The target is a ParB/Sulfiredoxin domain-containing protein from Chloroflexota.

Target sequence: MKKTYIPSPEYLTSMYAKPEFKGRWVVMSKIPIDKIKVDKTLFSHQNEVNWADVKSITENFEIGAWFPIMVNPNLFLLDGQHRLAAAKKMKLKYLDVVVDNGEQPATQKDR

Starting binder sequence: MSREELERELERAVGEEVRLVAKLRGLSPEEERRHAARAELAVKDSVETIKSDEILERRVEFWREVVEVLERELRAQ

Co-folded model of the target and the binder:
């Protein structure tokens, strides 16, 4: 069991190819994990992950595809800190991501 | 939306995604439970780690759009 990549559920790839999803949400497959960046100001527990949750994720690795993590267009992590940690612990090389191509981050929209 | 409302909406939308996927893909009860467990882990990851309510709202918007598309596909069958 030496896998470097687990694809996301196939229906998500099909779904995001549809016109109503184009522009904002883009599924990108097989993104190198070392390209994913973490901005610690986005997370409640930026310096610590819940390792019980990470362990649970790693124990369910073989059950099926993982829901993709969410990143911005510059590959900064928006959601999925525990799944990213689990992937690193399992020595995966790649992850699928959903990119939020939203017009602006909340901080730029004066929110 | 308050943080509590965002979390409730996230859980609702993800629950609907599980139900709709189970119908569209013909999942057995066991397959549906496994899909629900993976979805629940994803929700818990979002709720427990995201500090910004704006980012959590983006996650809610994502799941709502997924539900809307799944509902449309189910009705088209």

All structures and binding outcomes below are computer predictions, and none has been measured.

## Mutant 1: positions 35, 51 and 59

With the binder mutations H35->L, K51->Q and R59->Y, the modelled interface deteriorates. L35, in helix 2, keeps the contact with target F67, and Q51, in the loop between helices 2 and 3, gains hydrogen bonds to target S44. In helix 3, Y59 still lies against target M70 and D79, but trades arginine's salt bridge to D79 for a hydrogen bond and loses its bond to the target P68 backbone. No mutation can be singled out. The starting design remains the parent, the best design so far, on which the next mutant is built.

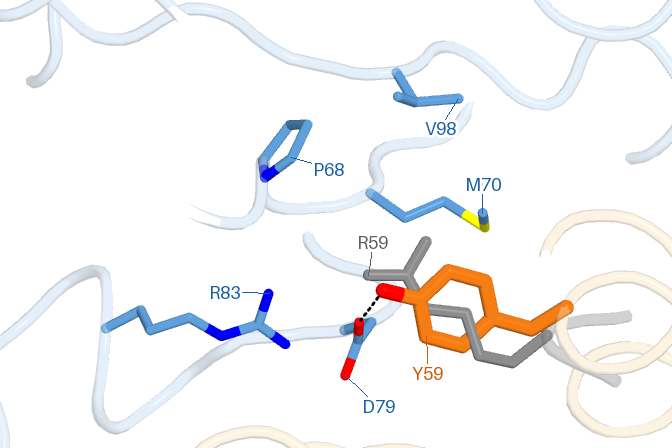
R59->Y near target P68, M70, D79 and R83, with the old side chain gray, the new one orange and target residues blue. Each close-up shows one of several predicted models, with close polar atoms joined by dashes; the text follows the consensus of the predictions, so the two can differ.

## Mutant 2: positions 42, 57 and 62

The combination A42->S, E57->L and F62->Y is predicted to be severely damaging, and is discarded. In the parent, A42 of helix 2 rests against target F67. In helix 3, F62 nestles among target Y16, W25 and V98, while E57 has no lasting partner. Adding hydroxyls at these nonpolar contacts may be costly, but the mutant cannot be placed reliably, so its contacts offer no explanation.

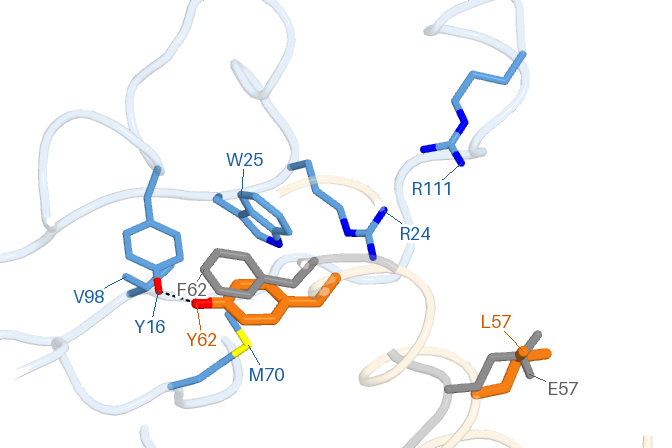
F62->Y and E57->L, shown with target Y16, W25, M70 and V98.

## Mutant 3: positions 17, 48 and 62

E17->N, E48->L and F62->Y are predicted to be tolerated, and the parent stays. In helix 1, N17 gives up a hydrogen bond to target Y11 and touches target M15. In helix 2, L48 removes a negative charge near target D53 and meets target H82. Y62 keeps target Y16 and W25 as neighbors, exchanging V98 for M70. Tyrosine can therefore fit here, which suggests that it does not by itself explain mutant 2.

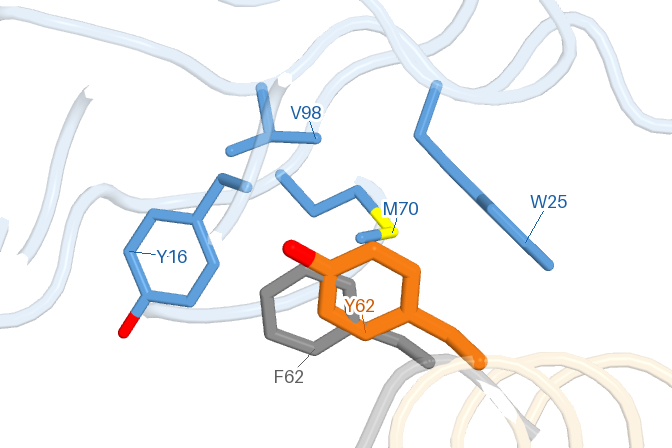
F62->Y among target Y16, W25, M70 and V98.

## Mutant 4: positions 21, 46 and 61

V21->P, S46->Y and E61->A make the modelled interface deteriorate sharply, and are dropped. In the parent, V21 touches target Y11, S46 hydrogen-bonds to target D79, and E61 pairs with target R24. No dependable binding geometry emerges for the mutant. Proline may disrupt helix 1, tyrosine may crowd a serine-sized space, and alanine cannot form a salt bridge, but these possibilities cannot be separated.

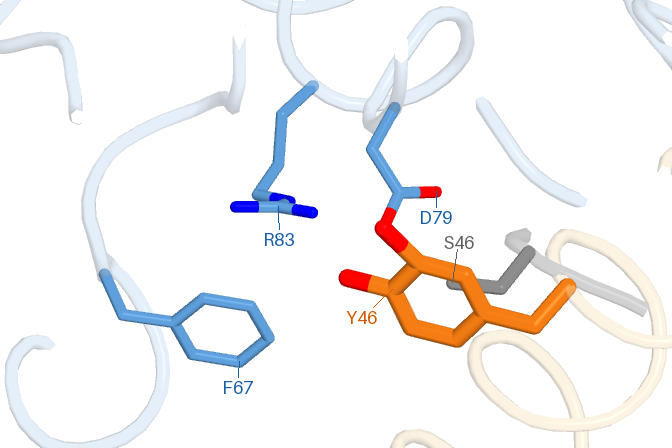
S46->Y beside target F67, D79 and R83.

## Mutant 5: position 51

On its own, K51->M leaves the modelled interface essentially unchanged. The parent's lysine has no persistent partner, whereas methionine lies along target H45, Q46 and N47 and makes a backbone-to-backbone hydrogen bond with H45. Extra contacts need not bring a predicted gain, and the mutation is not kept.

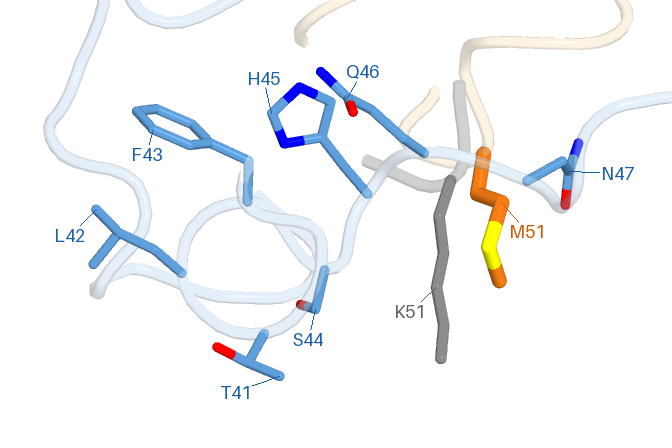
K51->M alongside target S44, H45, Q46 and N47.

## Mutant 6: position 45

D45->M is predicted to be damaging, so aspartate stays. From helix 2, D45 accepts hydrogen bonds from the backbone of target Q81, H82 and R83 and forms a salt bridge with R83. These residues begin a helix, where exposed backbone NH groups welcome a carboxylate. Methionine touches target I57 instead, and binder H35 and A39 lose target F67. A likely reason is that a nonpolar side chain cannot satisfy this polar site.

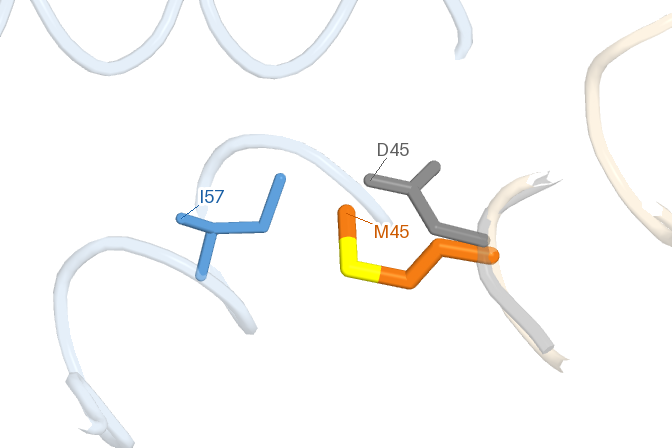
D45->M with target I57, the old binder laid onto the new pose.

## Mutant 7: positions 38, 45 and 54

Together, R38->K, D45->N and E54->K are predicted to be tolerated, without displacing the parent. The binder shifts on the target. K38 touches target I63 in place of G64 and A65, and neither N45 nor K54 holds a stable contact. Binder I55 gains target Q46 and D79, and binder R58 gains target W25. These may compensate, so the D45 network appears dispensable in this altered pose.

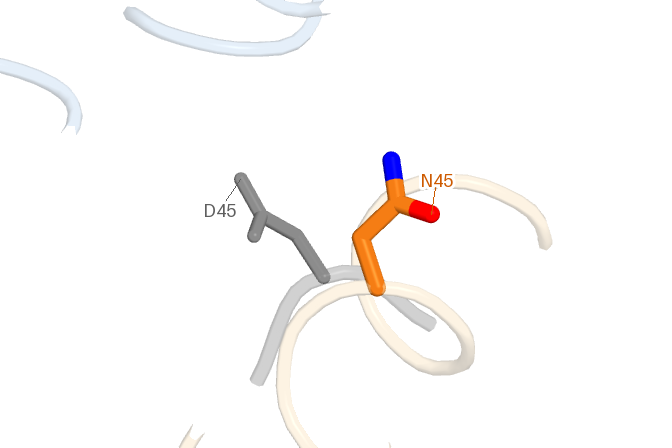
D45->N, with the old binder laid onto the new pose and no target residue close enough to draw.

## Mutant 8: positions 48 and 69

With E48->S and V69->G, the modelled interface improves, and this mutant becomes the parent. Serine removes the carboxylate near target D53, and its backbone hydrogen-bonds to target N47. In helix 3, glycine only grazes target M15 and F21, which valine leaned against. Relief of charge repulsion is a plausible contributor, although leucine also removed that charge in mutant 3 with no net gain. Neither mutation is tested alone, so the credit belongs to the pair.

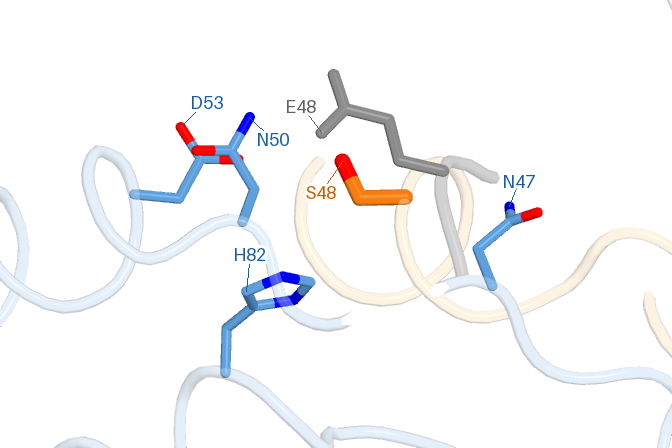
E48->S near target N47, N50, D53 and H82.

## Mutant 9: positions 25 and 69

The pair R25->Y and G69->V is predicted to be damaging and is not retained. In helix 1, Y25 settles against target Y11, which arginine only brushed. The restored valine meets target K18, E20 and F21, while binder E17 loses target Y11 and F67. The larger contacts at the mutated sites may come at the expense of how helix 1 sits.

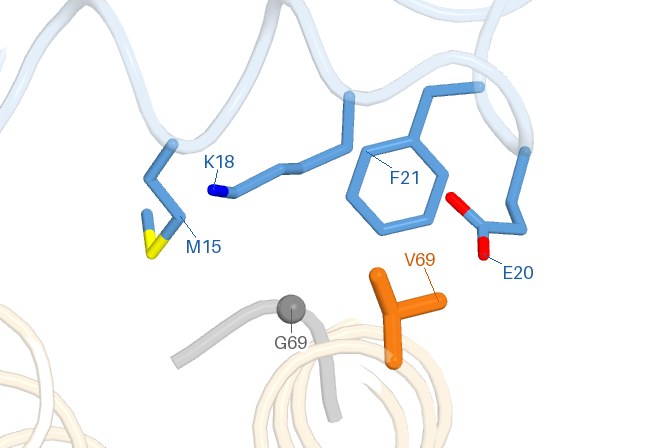
G69->V facing target M15, K18, E20 and F21.

## Mutant 10: position 51

When K51->R is made alone, the modelled interface deteriorates, and the parent stands. In this parent, lysine runs along target H45, Q46 and N47. Arginine keeps only the backbone hydrogen bond to H45, and binder E61 also loses target W25. The charge is the same, so the bulkier tip may simply fit poorly with the loop as it stands.

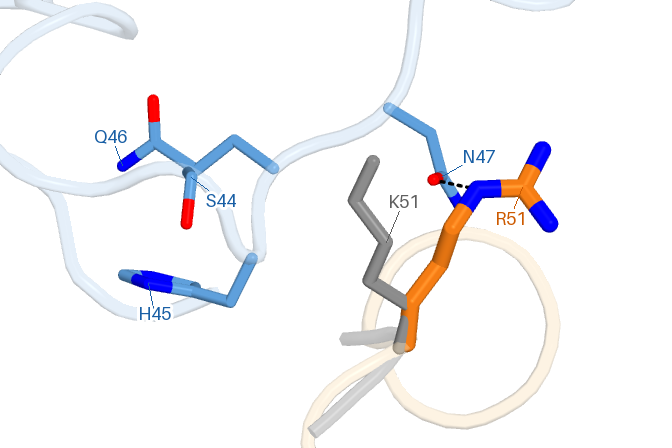
K51->R next to target S44, H45, Q46 and N47.

## Mutant 11: positions 42, 59 and 72

A42->H, R59->D and R72->E are predicted to be highly damaging, and all are rejected. The mutant has no trustworthy pose, so only the parent offers clues. There, R59 forms salt bridges with target D79 and D100, both of which would repel an aspartate. Histidine may also be too large where A42 meets target F67. R72 merely skims target E20.

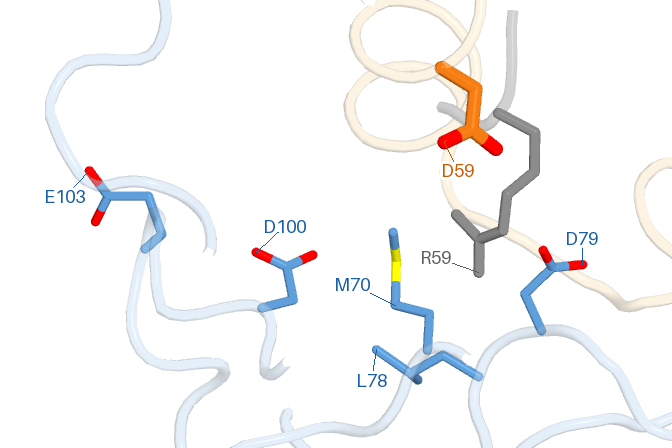
R59->D with target M70, L78, D79, D100 and E103.

## Mutant 12: positions 39 and 62

Under A39->V and F62->A, the modelled interface deteriorates, and the parent is unchanged. V39, in helix 2, preserves the contact with target F67. A62 hardly reaches the target, whereas phenylalanine filled the space among target Y16, W25, M70 and V98. Emptying this hydrophobic pocket is the likelier cause, though binder E17 also loses target Y11 and F67.

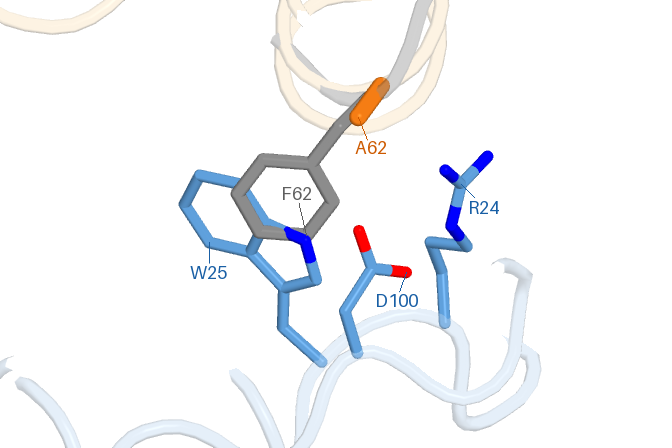
F62->A near target R24, W25 and D100, the old binder laid onto the new pose.

## Mutant 13: positions 34 and 62

R34->N with F62->I is predicted to be very damaging, and neither is kept. Position 34, in helix 2, makes only glancing contact before and after. I62 retains target W25 and M70 but loses Y16 and V98, and binder E17 again parts from target Y11. The pocket seems to prefer a flat aromatic ring to a branched chain, although the contacts do not explain why this mutant fares worse than mutant 12.

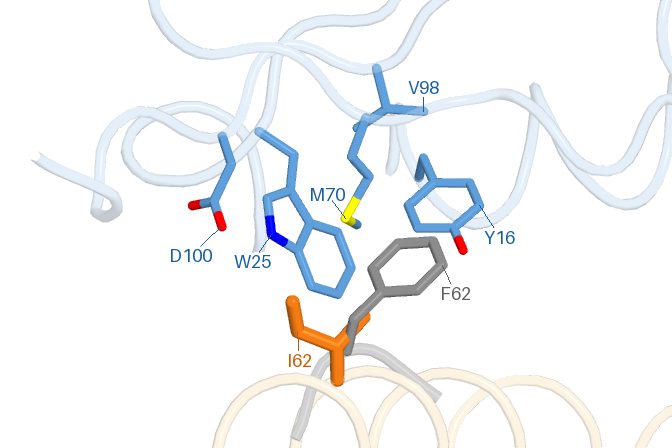
F62->I amid target Y16, W25, M70 and V98.

## Mutant 14: positions 14, 50 and 51

The set V14->L, I50->T and K51->R is predicted to be advantageous, and becomes the parent. In helix 1, the longer L14 reaches target F67, which valine did not. In the loop, T50 leaves target D79, touches Q46 and hydrogen-bonds to the H45 backbone. R51 now hydrogen-bonds to target S44 and N47 as well as H45, and binder S48 gains a bond to target D53. Since K51->R alone was damaging in the model, its value seems to depend on its companions, perhaps because threonine repositions the loop.

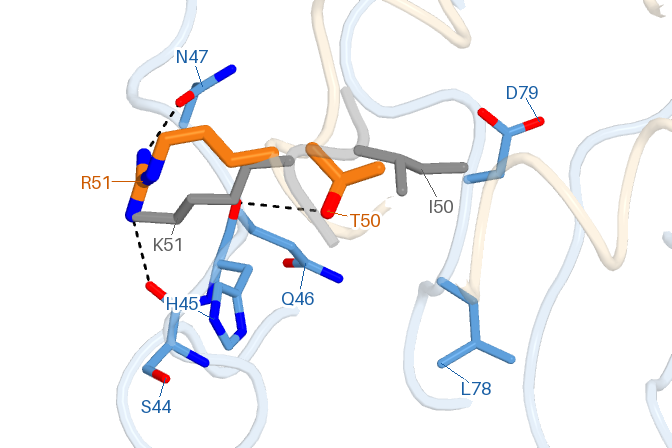
K51->R and I50->T with target S44, H45, Q46, N47 and D79.

## Mutant 15: positions 38, 50 and 51

R38->Q, T50->I and R51->K cause the modelled interface to deteriorate, so the parent is retained. Q38 stays against target F67 but bonds to the backbone of target N60 instead of A65. I50 returns to target D79, and K51 lacks arginine's hydrogen bonds to target S44 and N47. This supports a role for the T50 and R51 pair, though the change at 38 may contribute.

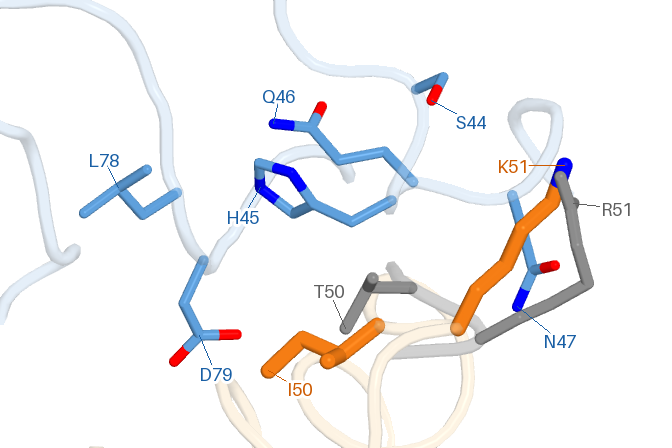
R51->K and T50->I with target S44, H45, Q46, N47 and D79.

## Mutant 16: position 52

The single mutation S52->A is predicted to be strongly damaging, and serine stays. This loop residue only lightly touches target H45 and D110, and alanine has no regular partner. Elsewhere, binder L14 loses target F67, while binder D45 and S48 lose hydrogen bonds to target Q81 and N47. Direct contacts at 52 do not explain so large an effect. The hydroxyl may shape the loop or cap the start of helix 3.

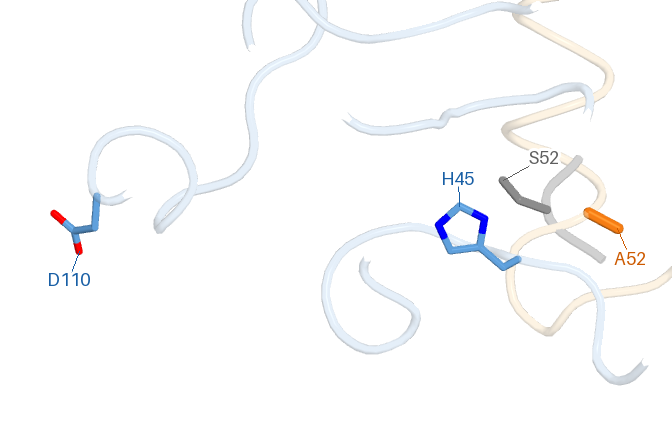
S52->A near target H45 and D110.

## Mutant 17: position 59

With R59->V alone, the modelled interface improves, giving a new parent. Valine keeps contact with target M70 and D79, but gives up the salt bridge to D79 and the hydrogen bond to the target P68 backbone. It also removes a positive charge near target R83. Binder S46 now hydrogen-bonds to R83, and binder F62 gains M70. A compact, neutral side chain probably lets these neighbors settle, outweighing the lost salt bridge.

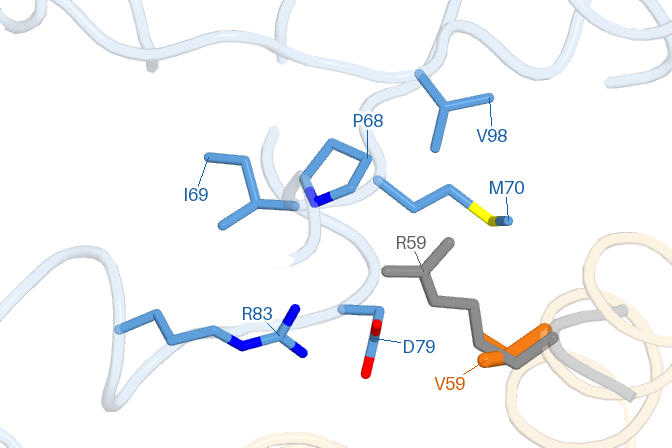
R59->V among target P68, M70, D79 and R83.

## Mutant 18: positions 34, 59 and 65

R34->M, V59->L and E65->D bring a steep deterioration of the modelled interface, and are set aside. M34 gains a contact with target I63, and L59 has the same partners as valine. In helix 3, the shorter D65 hydrogen-bonds to target Y16 instead of W25. Binder R25 loses its salt bridge to target E10, and binder D45 its bond to target Q81. Small displacements may add up, but the contacts identify no single cause.

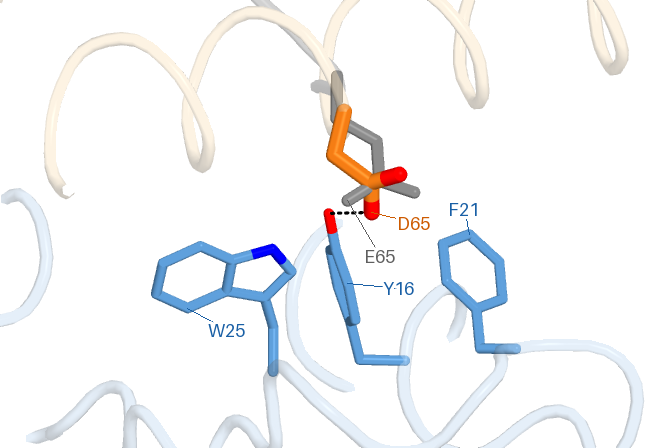
E65->D beside target Y16, F21 and W25.

## Mutant 19: positions 42 and 45

A42->N and D45->E are predicted to be markedly damaging, and the parent stays. N42 still touches target F67 and adds a hydrogen bond to target R83. E45 keeps the salt bridge with R83 but loses the hydrogen bonds to the target Q81 backbone and H82 side chain. Binder S46 also loses R83. Lengthening both side chains may overcrowd a closely fitted site.

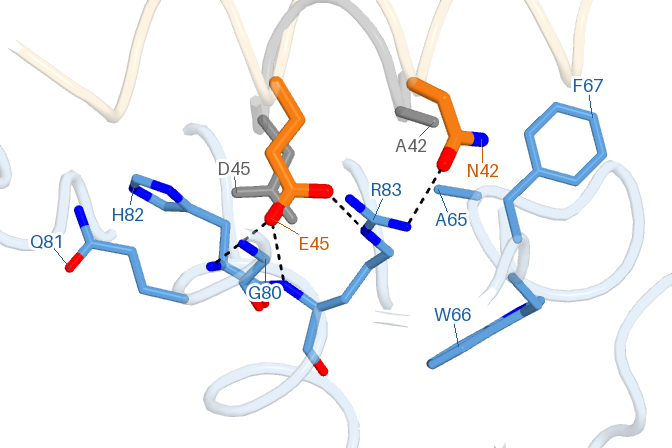
D45->E and A42->N with target F67, G80, Q81, H82 and R83.

## What the target wants

The best design is mutant 17, which carries V14->L, E48->S, I50->T, K51->R, R59->V and V69->G. Its interface is modelled with confidence, and its predicted binding is far better than that of the starting design.

Final binder sequence: MSREELERELERALGEEVRLVAKLRGLSPEEERRHAARAELAVKDSVSTTRSDEILERVVEFWREVVEGLERELRAQ

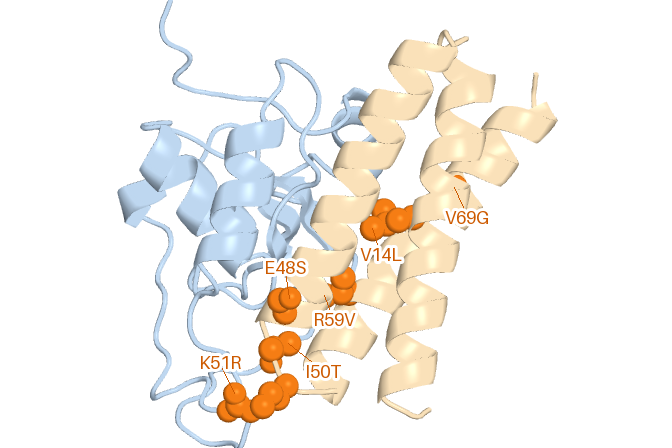
The final complex, with the target pale blue, the binder pale orange and side chains that differ from the start as orange spheres.

The predictions favor nonpolar cover for two target patches. Target F67 is surrounded by binder L14, H35, R38, A39, A42 and W63. Alanine looks safest at 42, since every replacement belongs to a mutant that fares much worse, though none is tested alone. The pocket of target Y16, W25, M70 and V98 favors an aromatic ring at binder position 62, with a compact valine nearby at 59.

Between these contacts and the target's H45 loop, the predictions favor precise polar pairing. Binder D45 suits the backbone of target Q81 to R83, and binder S46 links target D79 and R83. Serine at 48 hydrogen-bonds to target D53, where glutamate placed a like charge. Binder T50 and R51 are favored together against target S44 to N47, with S52 preserved beside them.

The predictions argue against methionine at 45, alanine at 52, and arginine at 51 introduced alone. With less certainty, because other mutations came along, they also disfavor longer side chains at 42 and 45, a negative charge at 59, and loss of the ring at 62.